Side-chain substitutions in a minibinder against a Rhodocyclaceae phosphatase domain protein

The target was the tyrosine specific protein phosphatases domain-containing protein from Rhodocyclaceae.

Target sequence: MTVRSVTFISEASAVRLKPLPGAAIISIMNPGEEAALLEGWEQLLRVSVADASYDERTIASYGRMWALSSRGFPTKEHALAIRAFLDQLPPNIETLIIHCGAGVSRSGAVAKYAAERFSTHFPSEYDRYNEALYRLLVNPAVFDDALALIPTKKLSLARRICAAIGICSAR

Starting minibinder: MTEQDKRALKKHIYRQANLLRARHLHFVQRNAGKLSPEEIQAKLMEMFEAFEAQMVADVKERQ

Folding the sequences together gives this model.
Amino acid sequence: MTVRSVTFISEASAVRLKPLPGAAIISIMNPGEEAALLEGWEQLLRVSVADASYDERTIASYGRMWALSSRGFPTKEHALAIRAFLDQLPPNIETLIIHCGAGVSRSGAVAKYAAERFSTHFPSEYDRYNEALYRLLVNPAVFDDALALIPTKKLSLARRICAAIGICSAR
Amino acid sequence: MTEQDKRALKKHIYRQANLLRARHLHFVQRNAGKLSPEEIQAKLMEMFEAFEAQMVADVKERQ
């Protein structure tokens, strides 16, 4: 068996659901936010990613500021983790639920990709999904060429400030 | 500072850093094609420097 239904919803709706037999959930929260209260789900993936949509021009425009400014944006690693979760779903999973905060942009992107992958229904006119995340899910290497032009990432802003004031380890 | 105070300050700094990143993205999206990449990067650095100064001030207030 395989996934036959893909649904994307808000966090508020997701936390009210009882875990369903034969269902998996992907829970998307902003970096630094508390995990959504999702008890009893046998197949659960948690993804920490901001609702930031960008393209190759955006990356080029950031230039040297990219490493400092893009923490939490959708990445190849987020896409690979989601793809691996879908690859590894037990055969009894027929229902996939994806939530983010509002149930619009990040969850819409994952739902669009999943519905296409499993040949299930997706609203054909829906266009409010996070395009950067969707493009990464379709091709995790999609931004590699643009990123290759950017200087190597340094310590993050928050980590540097934390180290300076003694509340986390310097590296 | 207590360990509780350090955790609260760290949470504050991370939240403010996330807000800065949102402001940076908004600025880039509004100005790509209107300003050169060099002009955009200079403005992003200016915003970062103001944020950094504010976080240092926030730390000093709690000492």
């Amino acid at each position: 068996m395989t996934v036959r239904s893909v649904t994307f919803i808000s966090e508020a709706s997701a936390v009210r659901l009882k875990p369903l037999p034969g269902a998996a959930i992907i829970s998307i929260m902003n970096p630094g936010e508390e995990a959504a209260l999702l008890e009893g789900w046998e197949q659960l993936l948690r993804v920490s990613v901001a609702d930031a949509s960008y393209d190759e021009r955006t990356i080029a425009s950031y230039g040297r500021m990219w490493a400092l400014s893009s923490r939490g944006f959708p990445t190849k690693e987020h896409a690979l983790a989601i793809r691996a979760f879908l690859d590894q779903l037990p055969p009894n999973i027929e229902t996939l639920i994806i939530h983010c905060g509002a149930g619009v942009s990040r969850s819409g992107a994952v739902a669009k990709y999943a519905a296409e992958r499993f040949s299930t229904h997706f609203p054909s006119e829906y266009d409010r999904y996070n395009e950067a995340l969707y493009r990464l899910l379709v091709n995790p290497a999609v931004f590699d060429d643009a990123l290759a032009l950017i200087p190597t990432k340094k310590l993050s802003l928050a980590r540097r400030i934390c180290a300076a004031i003694g509340i986390c380890s310097a590296r | 500072m207590t360990e509780q105070d350090k955790r609260a300050l760290k949470k504050h700094i991370y939240r403010q850093a996330n807000l800065l990143r949102a402001r940076h993205l908004h600025f880039v999206q509004r100005n790509a094609g209107k300003l050169s990449p060099e002009e955009i990067q200079a403005k992003l650095m200016e915003m970062f420097e103001a944020f950094e100064a504010q976080m240092v001030a926030d730390v000093k207030e709690r000492q």

Nothing was measured in a lab: every structure was predicted, and every effect was judged from a computed score for the interface.

1. The starting design served as the first template. The substitution Q41L, in binder helix 2, replaced a glutamine that lay against target Y62, G63 and M65 and hydrogen-bonded to target R64. It was predicted to be harmless, but brought no gain and was not kept. Leucine touched only R64 and M65, and the binder shifted, forming hydrogen bonds to target T58 and R57 that may have offset the lost one.

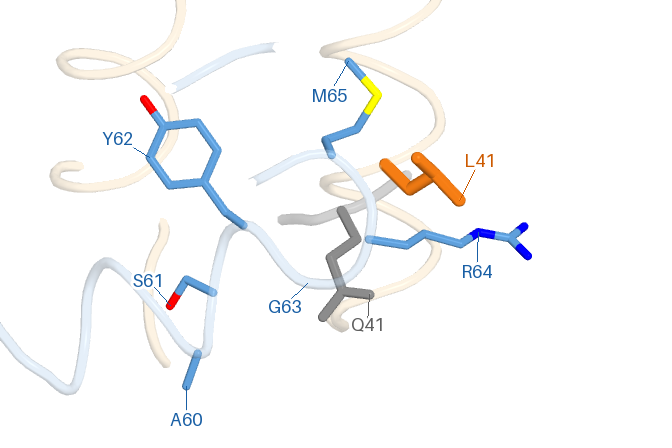
Q41L beside target residues A60 to M65, with the old side chain in gray, the new one in orange and the target's residues in blue. Throughout, dashed lines are the polar contacts of just the one model drawn; the discussion ignores those that don't recur across predictions.

2. H26R changed a helix 1 histidine that had no lasting contact with the target. By the score, the variant was level with the template, which stayed. Arginine found no steady partner either, so this position probably contributed little to the interface.

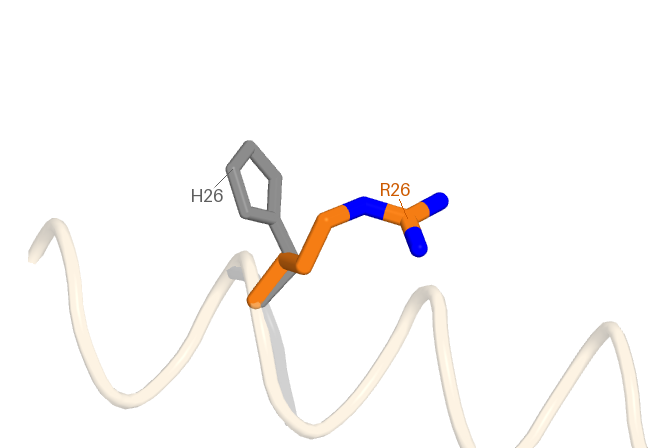
H26R, with no target residue near enough to be drawn.

3. In helix 2, L44 rested on target Y62 and M65, and L44I moved the branch in its side chain closer to the backbone. The score was essentially unchanged, and leucine was retained. Isoleucine reached the same two residues, suggesting that either aliphatic shape could cover this hydrophobic patch.

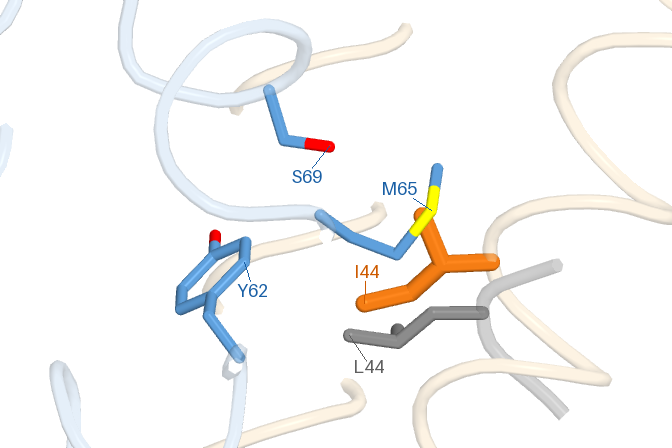
L44I with target Y62, M65 and S69.

4. V28Q put a longer, polar side chain in helix 1, where valine had touched target T58 and Y62. The prediction was neutral, so the template stood. Glutamine kept both neighbours and hydrogen-bonded to target T58 and S61. However, the pose moved and binder N18 lost its hydrogen bond to the backbone of target P31, so gains and losses may have cancelled.

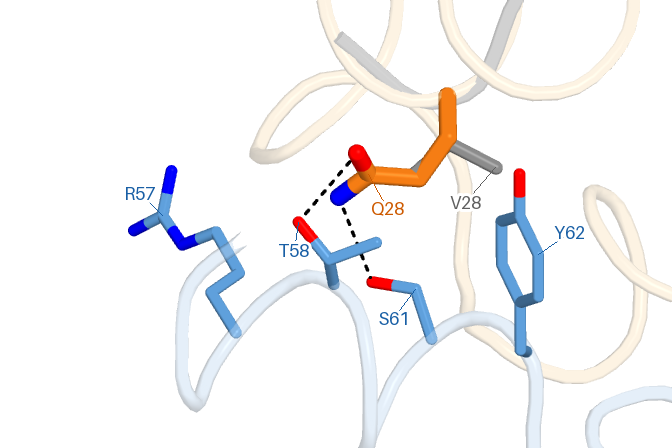
V28Q with target R57, T58, S61 and Y62.

5. L25M replaced a helix 1 leucine that nestled among target A52, Y62 and F73, its own backbone hydrogen-bonded to Y62. This variant was far inferior by the score and was dropped. Methionine held on to A52 alone. Although also hydrophobic, its flexible, unbranched chain probably filled the space less well than leucine had.

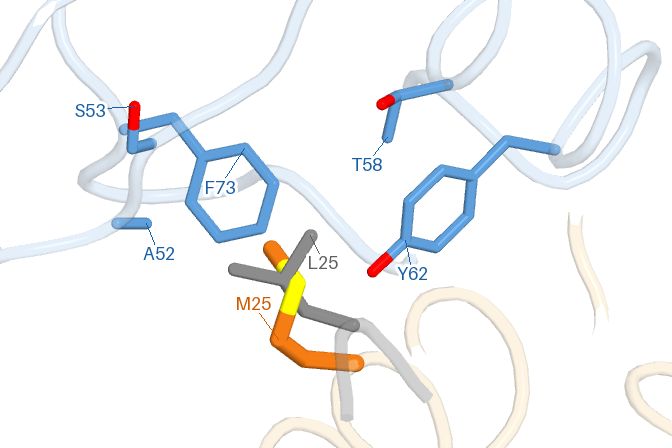
L25M among target A52, S53, T58, Y62 and F73.

6. V28M exchanged the valine lying on target T58 and Y62 for methionine. The substitution was predicted to be very harmful, and valine remained. Methionine touched target S61 and Y62, while binder L25 lost its contact with target F73 and its hydrogen bond to Y62, and binder Q29 lost its bond to the backbone of target S53. A longer side chain here seemed to unsettle its neighbours, and methionine lacked glutamine's compensating hydrogen bonds.

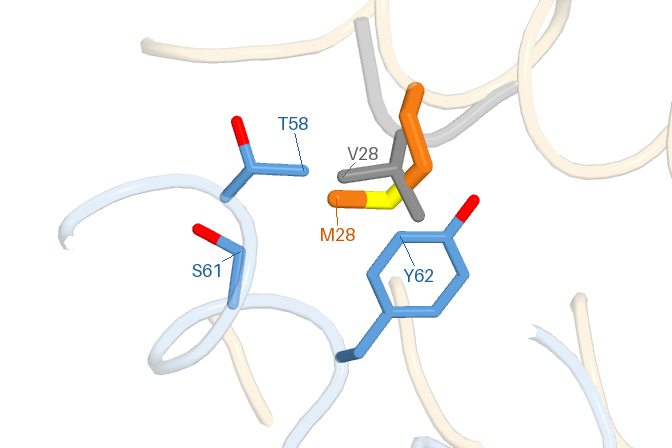
V28M next to target T58, S61 and Y62.

7. R21, in helix 1, leaned on target S69 and R71, close to the latter's positive charge. R21K, which kept a positive charge on a smaller group, was neither superior nor inferior by the score and was not adopted. Lysine still touched S69 and hydrogen-bonded to the backbone of R71, so arginine's guanidinium group appeared dispensable.

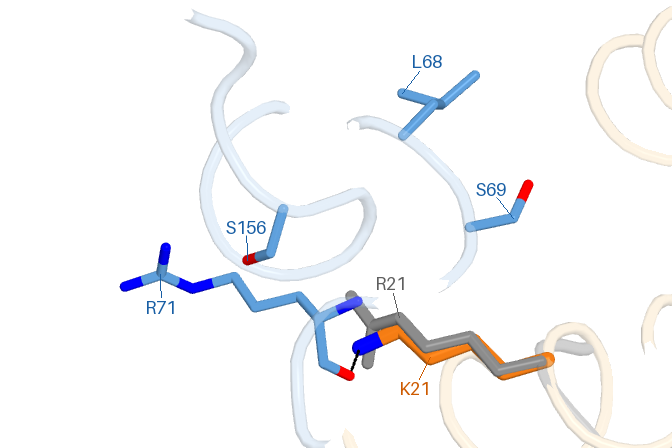
R21K with target L68, S69, R71 and S156.

8. K10R altered a lysine early in helix 1 that lay against target I167. It was predicted to be harmless, without enough benefit to change the template. Arginine only grazed target C168, and binder K6 also lost touch with I167, hinting that these contacts near the target's C-terminus mattered little.

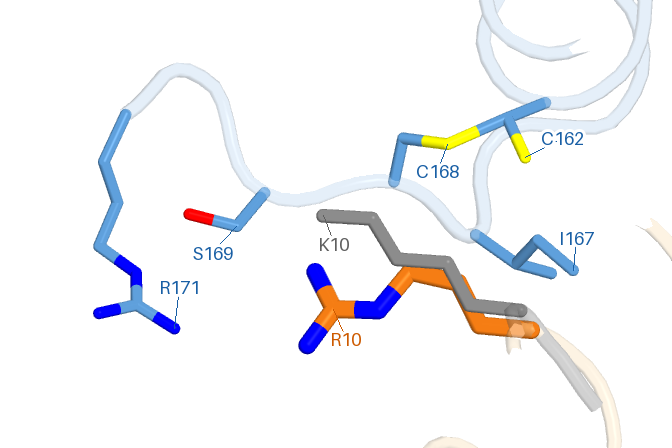
K10R near target C162, I167, C168, S169 and R171.

9. F48H placed a smaller, more polar ring in helix 2, where phenylalanine had contacted target L68 and L157. The variant was superior by the score and became the template. Histidine kept L68 and let go of L157. Elsewhere, binder R21 gained contacts with target A50 and F73, and binder I13 with target I165. The benefit may have come from helix 1 settling differently, since histidine's own contacts did not explain it.

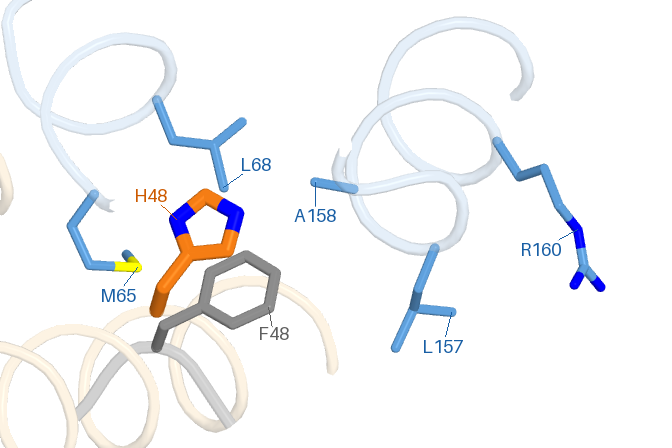
F48H with target M65, L68, L157, A158 and R160.

10. In the new template, binder R21 touched target A50, R71 and F73 and hydrogen-bonded to the R71 backbone. R21F swapped it for an uncharged ring. The score hardly moved, and arginine stayed. Phenylalanine lay against target S69, R71 and L157, perhaps making up in nonpolar contact for the missing hydrogen bond.

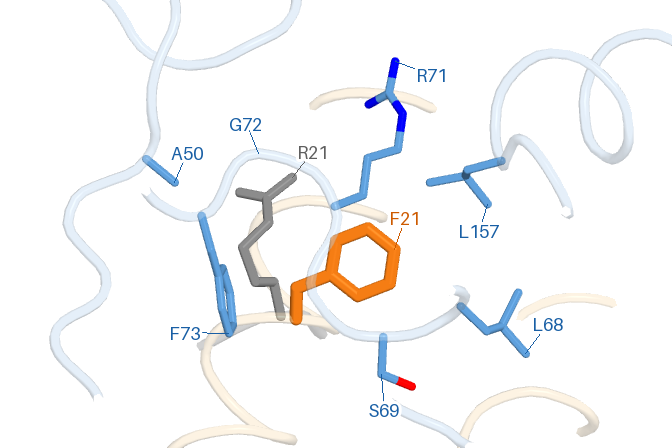
R21F amid target residues including A50, S69, R71, F73 and L157.

11. P37A removed a helix 2 proline that only brushed target A60 and S61. The substitution was predicted to be neutral and was not carried forward. Alanine made the same faint contacts, as might be expected of a position on the rim of the interface.

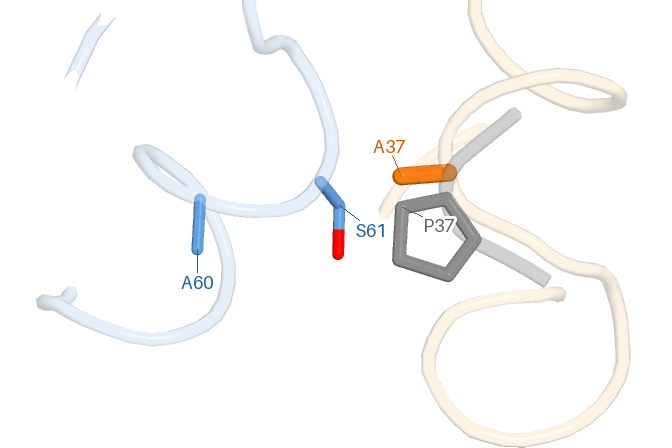
P37A beside target A60 and S61.

12. L25R introduced a charge in place of the leucine that, in this template, contacted target A52 and F73 and bonded through its backbone to target Y62. By the score it was far inferior, and it was discarded. Arginine still reached A52 and F73, but the bond to Y62 disappeared, as did the one from binder R21 to the backbone of target R71. A long, charged side chain was probably a poor match for this largely nonpolar site.

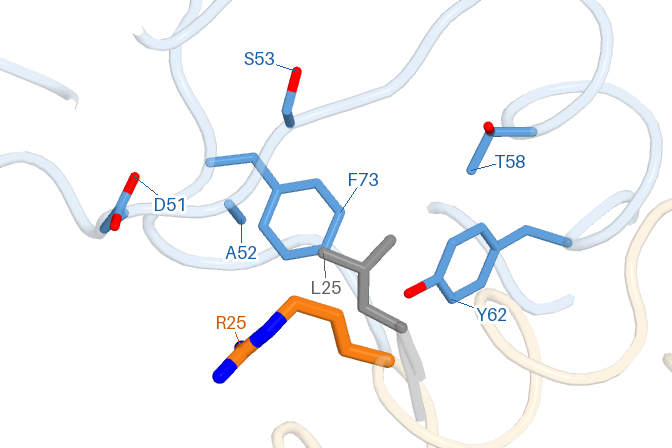
L25R among target D51, A52, S53, T58, Y62 and F73.

13. H24, in helix 1, hydrogen-bonded to target S69, and H24Q traded its ring for a flexible amide. This was predicted to be helpful, and it joined F48H in the template. Glutamine merely skimmed target Y62 and S69, and binder R21 lost its contacts with target A50 and F73. No new contact accounted for the gain, although removing a rigid ring may have eased crowding.

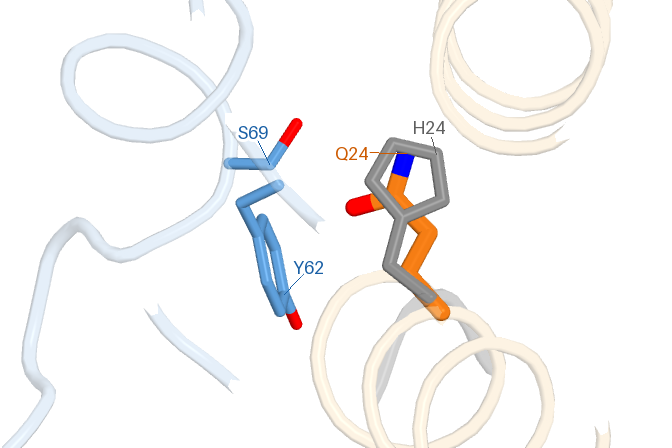
H24Q with target Y62 and S69.

14. L25K put lysine where the template's leucine met target A52, Y62 and F73. The predicted effect was severely harmful, so leucine was kept. Lysine retained A52 and F73 but lost both the contact and the backbone hydrogen bond with Y62, and binder Q29 no longer bonded to target S53. As with methionine and arginine, a longer, more flexible chain seemed unable to preserve the arrangement around Y62.

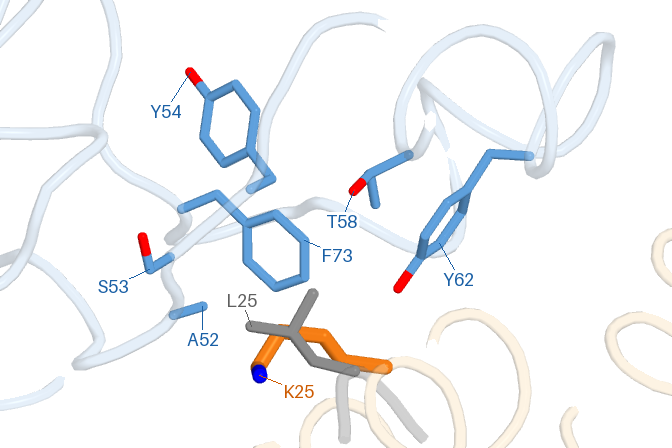
L25K among target A52, S53, Y54, T58, Y62 and F73.

15. M45L shortened a helix 2 side chain that rested on target M65. Variant and template scored about alike, and the template was left as it was. Leucine made the same contact with nothing else disturbed, which suggested that a medium-sized hydrophobic residue was sufficient here.

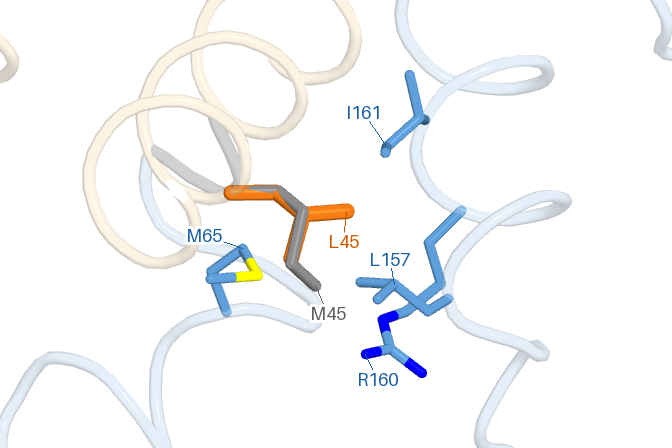
M45L with target M65, L157, R160 and I161, the old binder overlaid on the new pose.

16. Q24P placed proline within helix 1, at the glutamine that lightly touched target Y62 and S69. The variant was markedly inferior by the score and was set aside. Proline kept only a glancing contact with Y62, while binder N18 lost its hydrogen bond to the backbone of target P31 and moved against target N30. Proline lacks the backbone NH that a helix relies on, so local distortion was a likely cause.

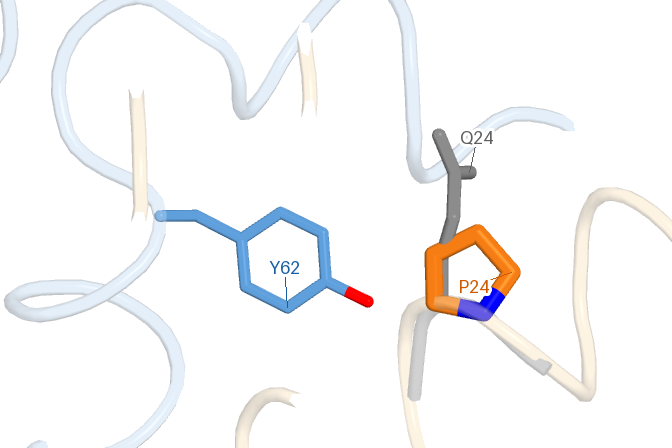
Q24P beside target Y62, the old binder overlaid on the new pose.

17. L44F enlarged the helix 2 leucine that covered target Y62 and M65. It was predicted to be harmful and was not kept. Phenylalanine held both contacts and added target S69, but binder L25 no longer lay against Y62, and binder Q41 lost target G63. Since isoleucine had been tolerated, the ring's extra bulk probably displaced its neighbours.

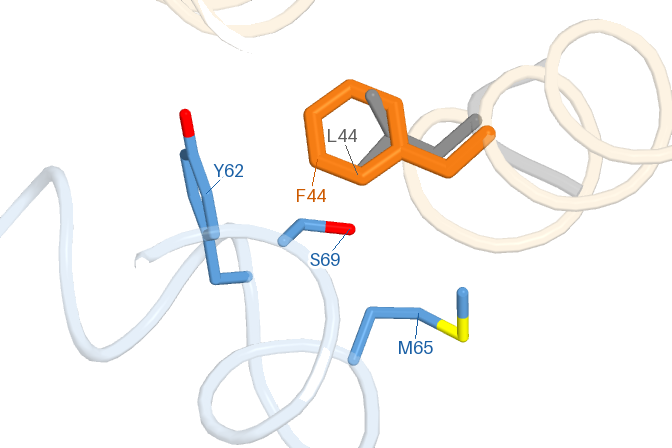
L44F with target Y62, M65 and S69, the old binder superimposed on the new pose.

18. Q24Y brought a large aromatic ring to the helix 1 position where glutamine just reached target Y62 and S69. The score rated it inferior, and glutamine stayed. Tyrosine made fuller contact with both residues, and binder R21 and Q29 gained contacts too, yet binder L25 lost its packing against Y62. The ring may have competed with L25 for that tyrosine, in keeping with glutamine also being preferred over histidine.

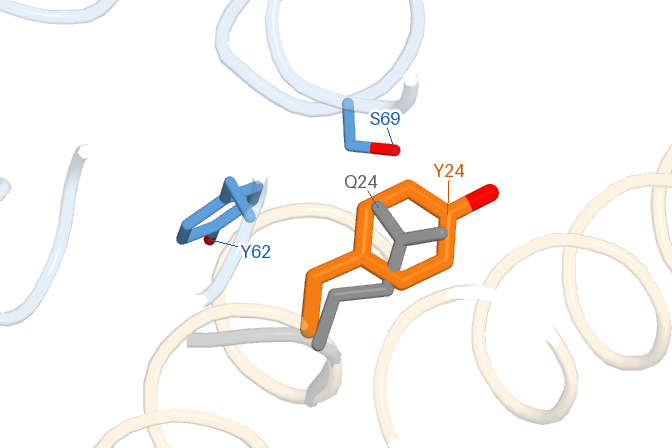
Q24Y with target Y62 and S69, the old binder superimposed on the new pose.

The best design carried F48H and H24Q. It was far superior to the starting design by the score, and its interface was predicted with confidence.

Final minibinder: MTEQDKRALKKHIYRQANLLRARQLHFVQRNAGKLSPEEIQAKLMEMHEAFEAQMVADVKERQ

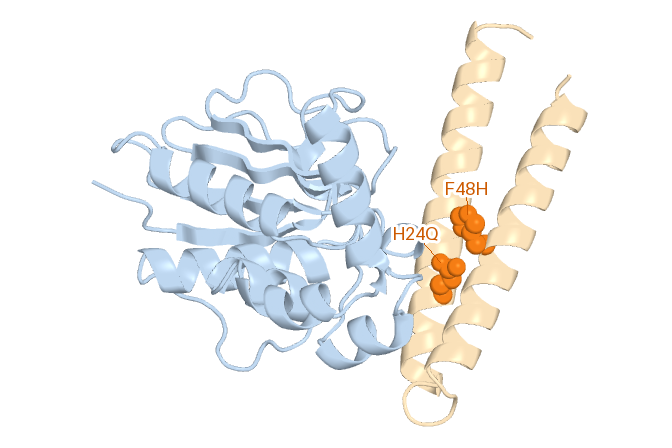
The whole final complex, with the target in pale blue, the binder in pale orange and the side chains from H24Q and F48H as orange spheres.

The predictions favored a binder whose two helices closed around target Y62 and M65. From helix 1, L25 met target A52, Y62 and F73, and V28 met target T58 and Y62. From helix 2, Q41 and L44 touched both Y62 and M65, and M45 added to the cover on M65. Around this core, binder N18, R21 and Q29 hydrogen-bonded to the target backbone at P31, R71 and S53, respectively. The starting contacts with target L157 to I167 were absent from the final interface.

On the binder, the predictions favored leucine at 25, valine or glutamine at 28, and medium-sized, nonaromatic hydrophobic residues at 44 and 45. They preferred a flexible amide at 24 and histidine over phenylalanine at 48, while positions 10, 21, 26, 37 and 41 tolerated the substitutions tried. They argued against methionine or a positive charge at 25, methionine at 28, aromatic rings at 24 or 44, and proline at 24. Added contacts alone did not reliably improve predicted binding, and preserving the fit of binder L25 with target Y62 appeared to matter more.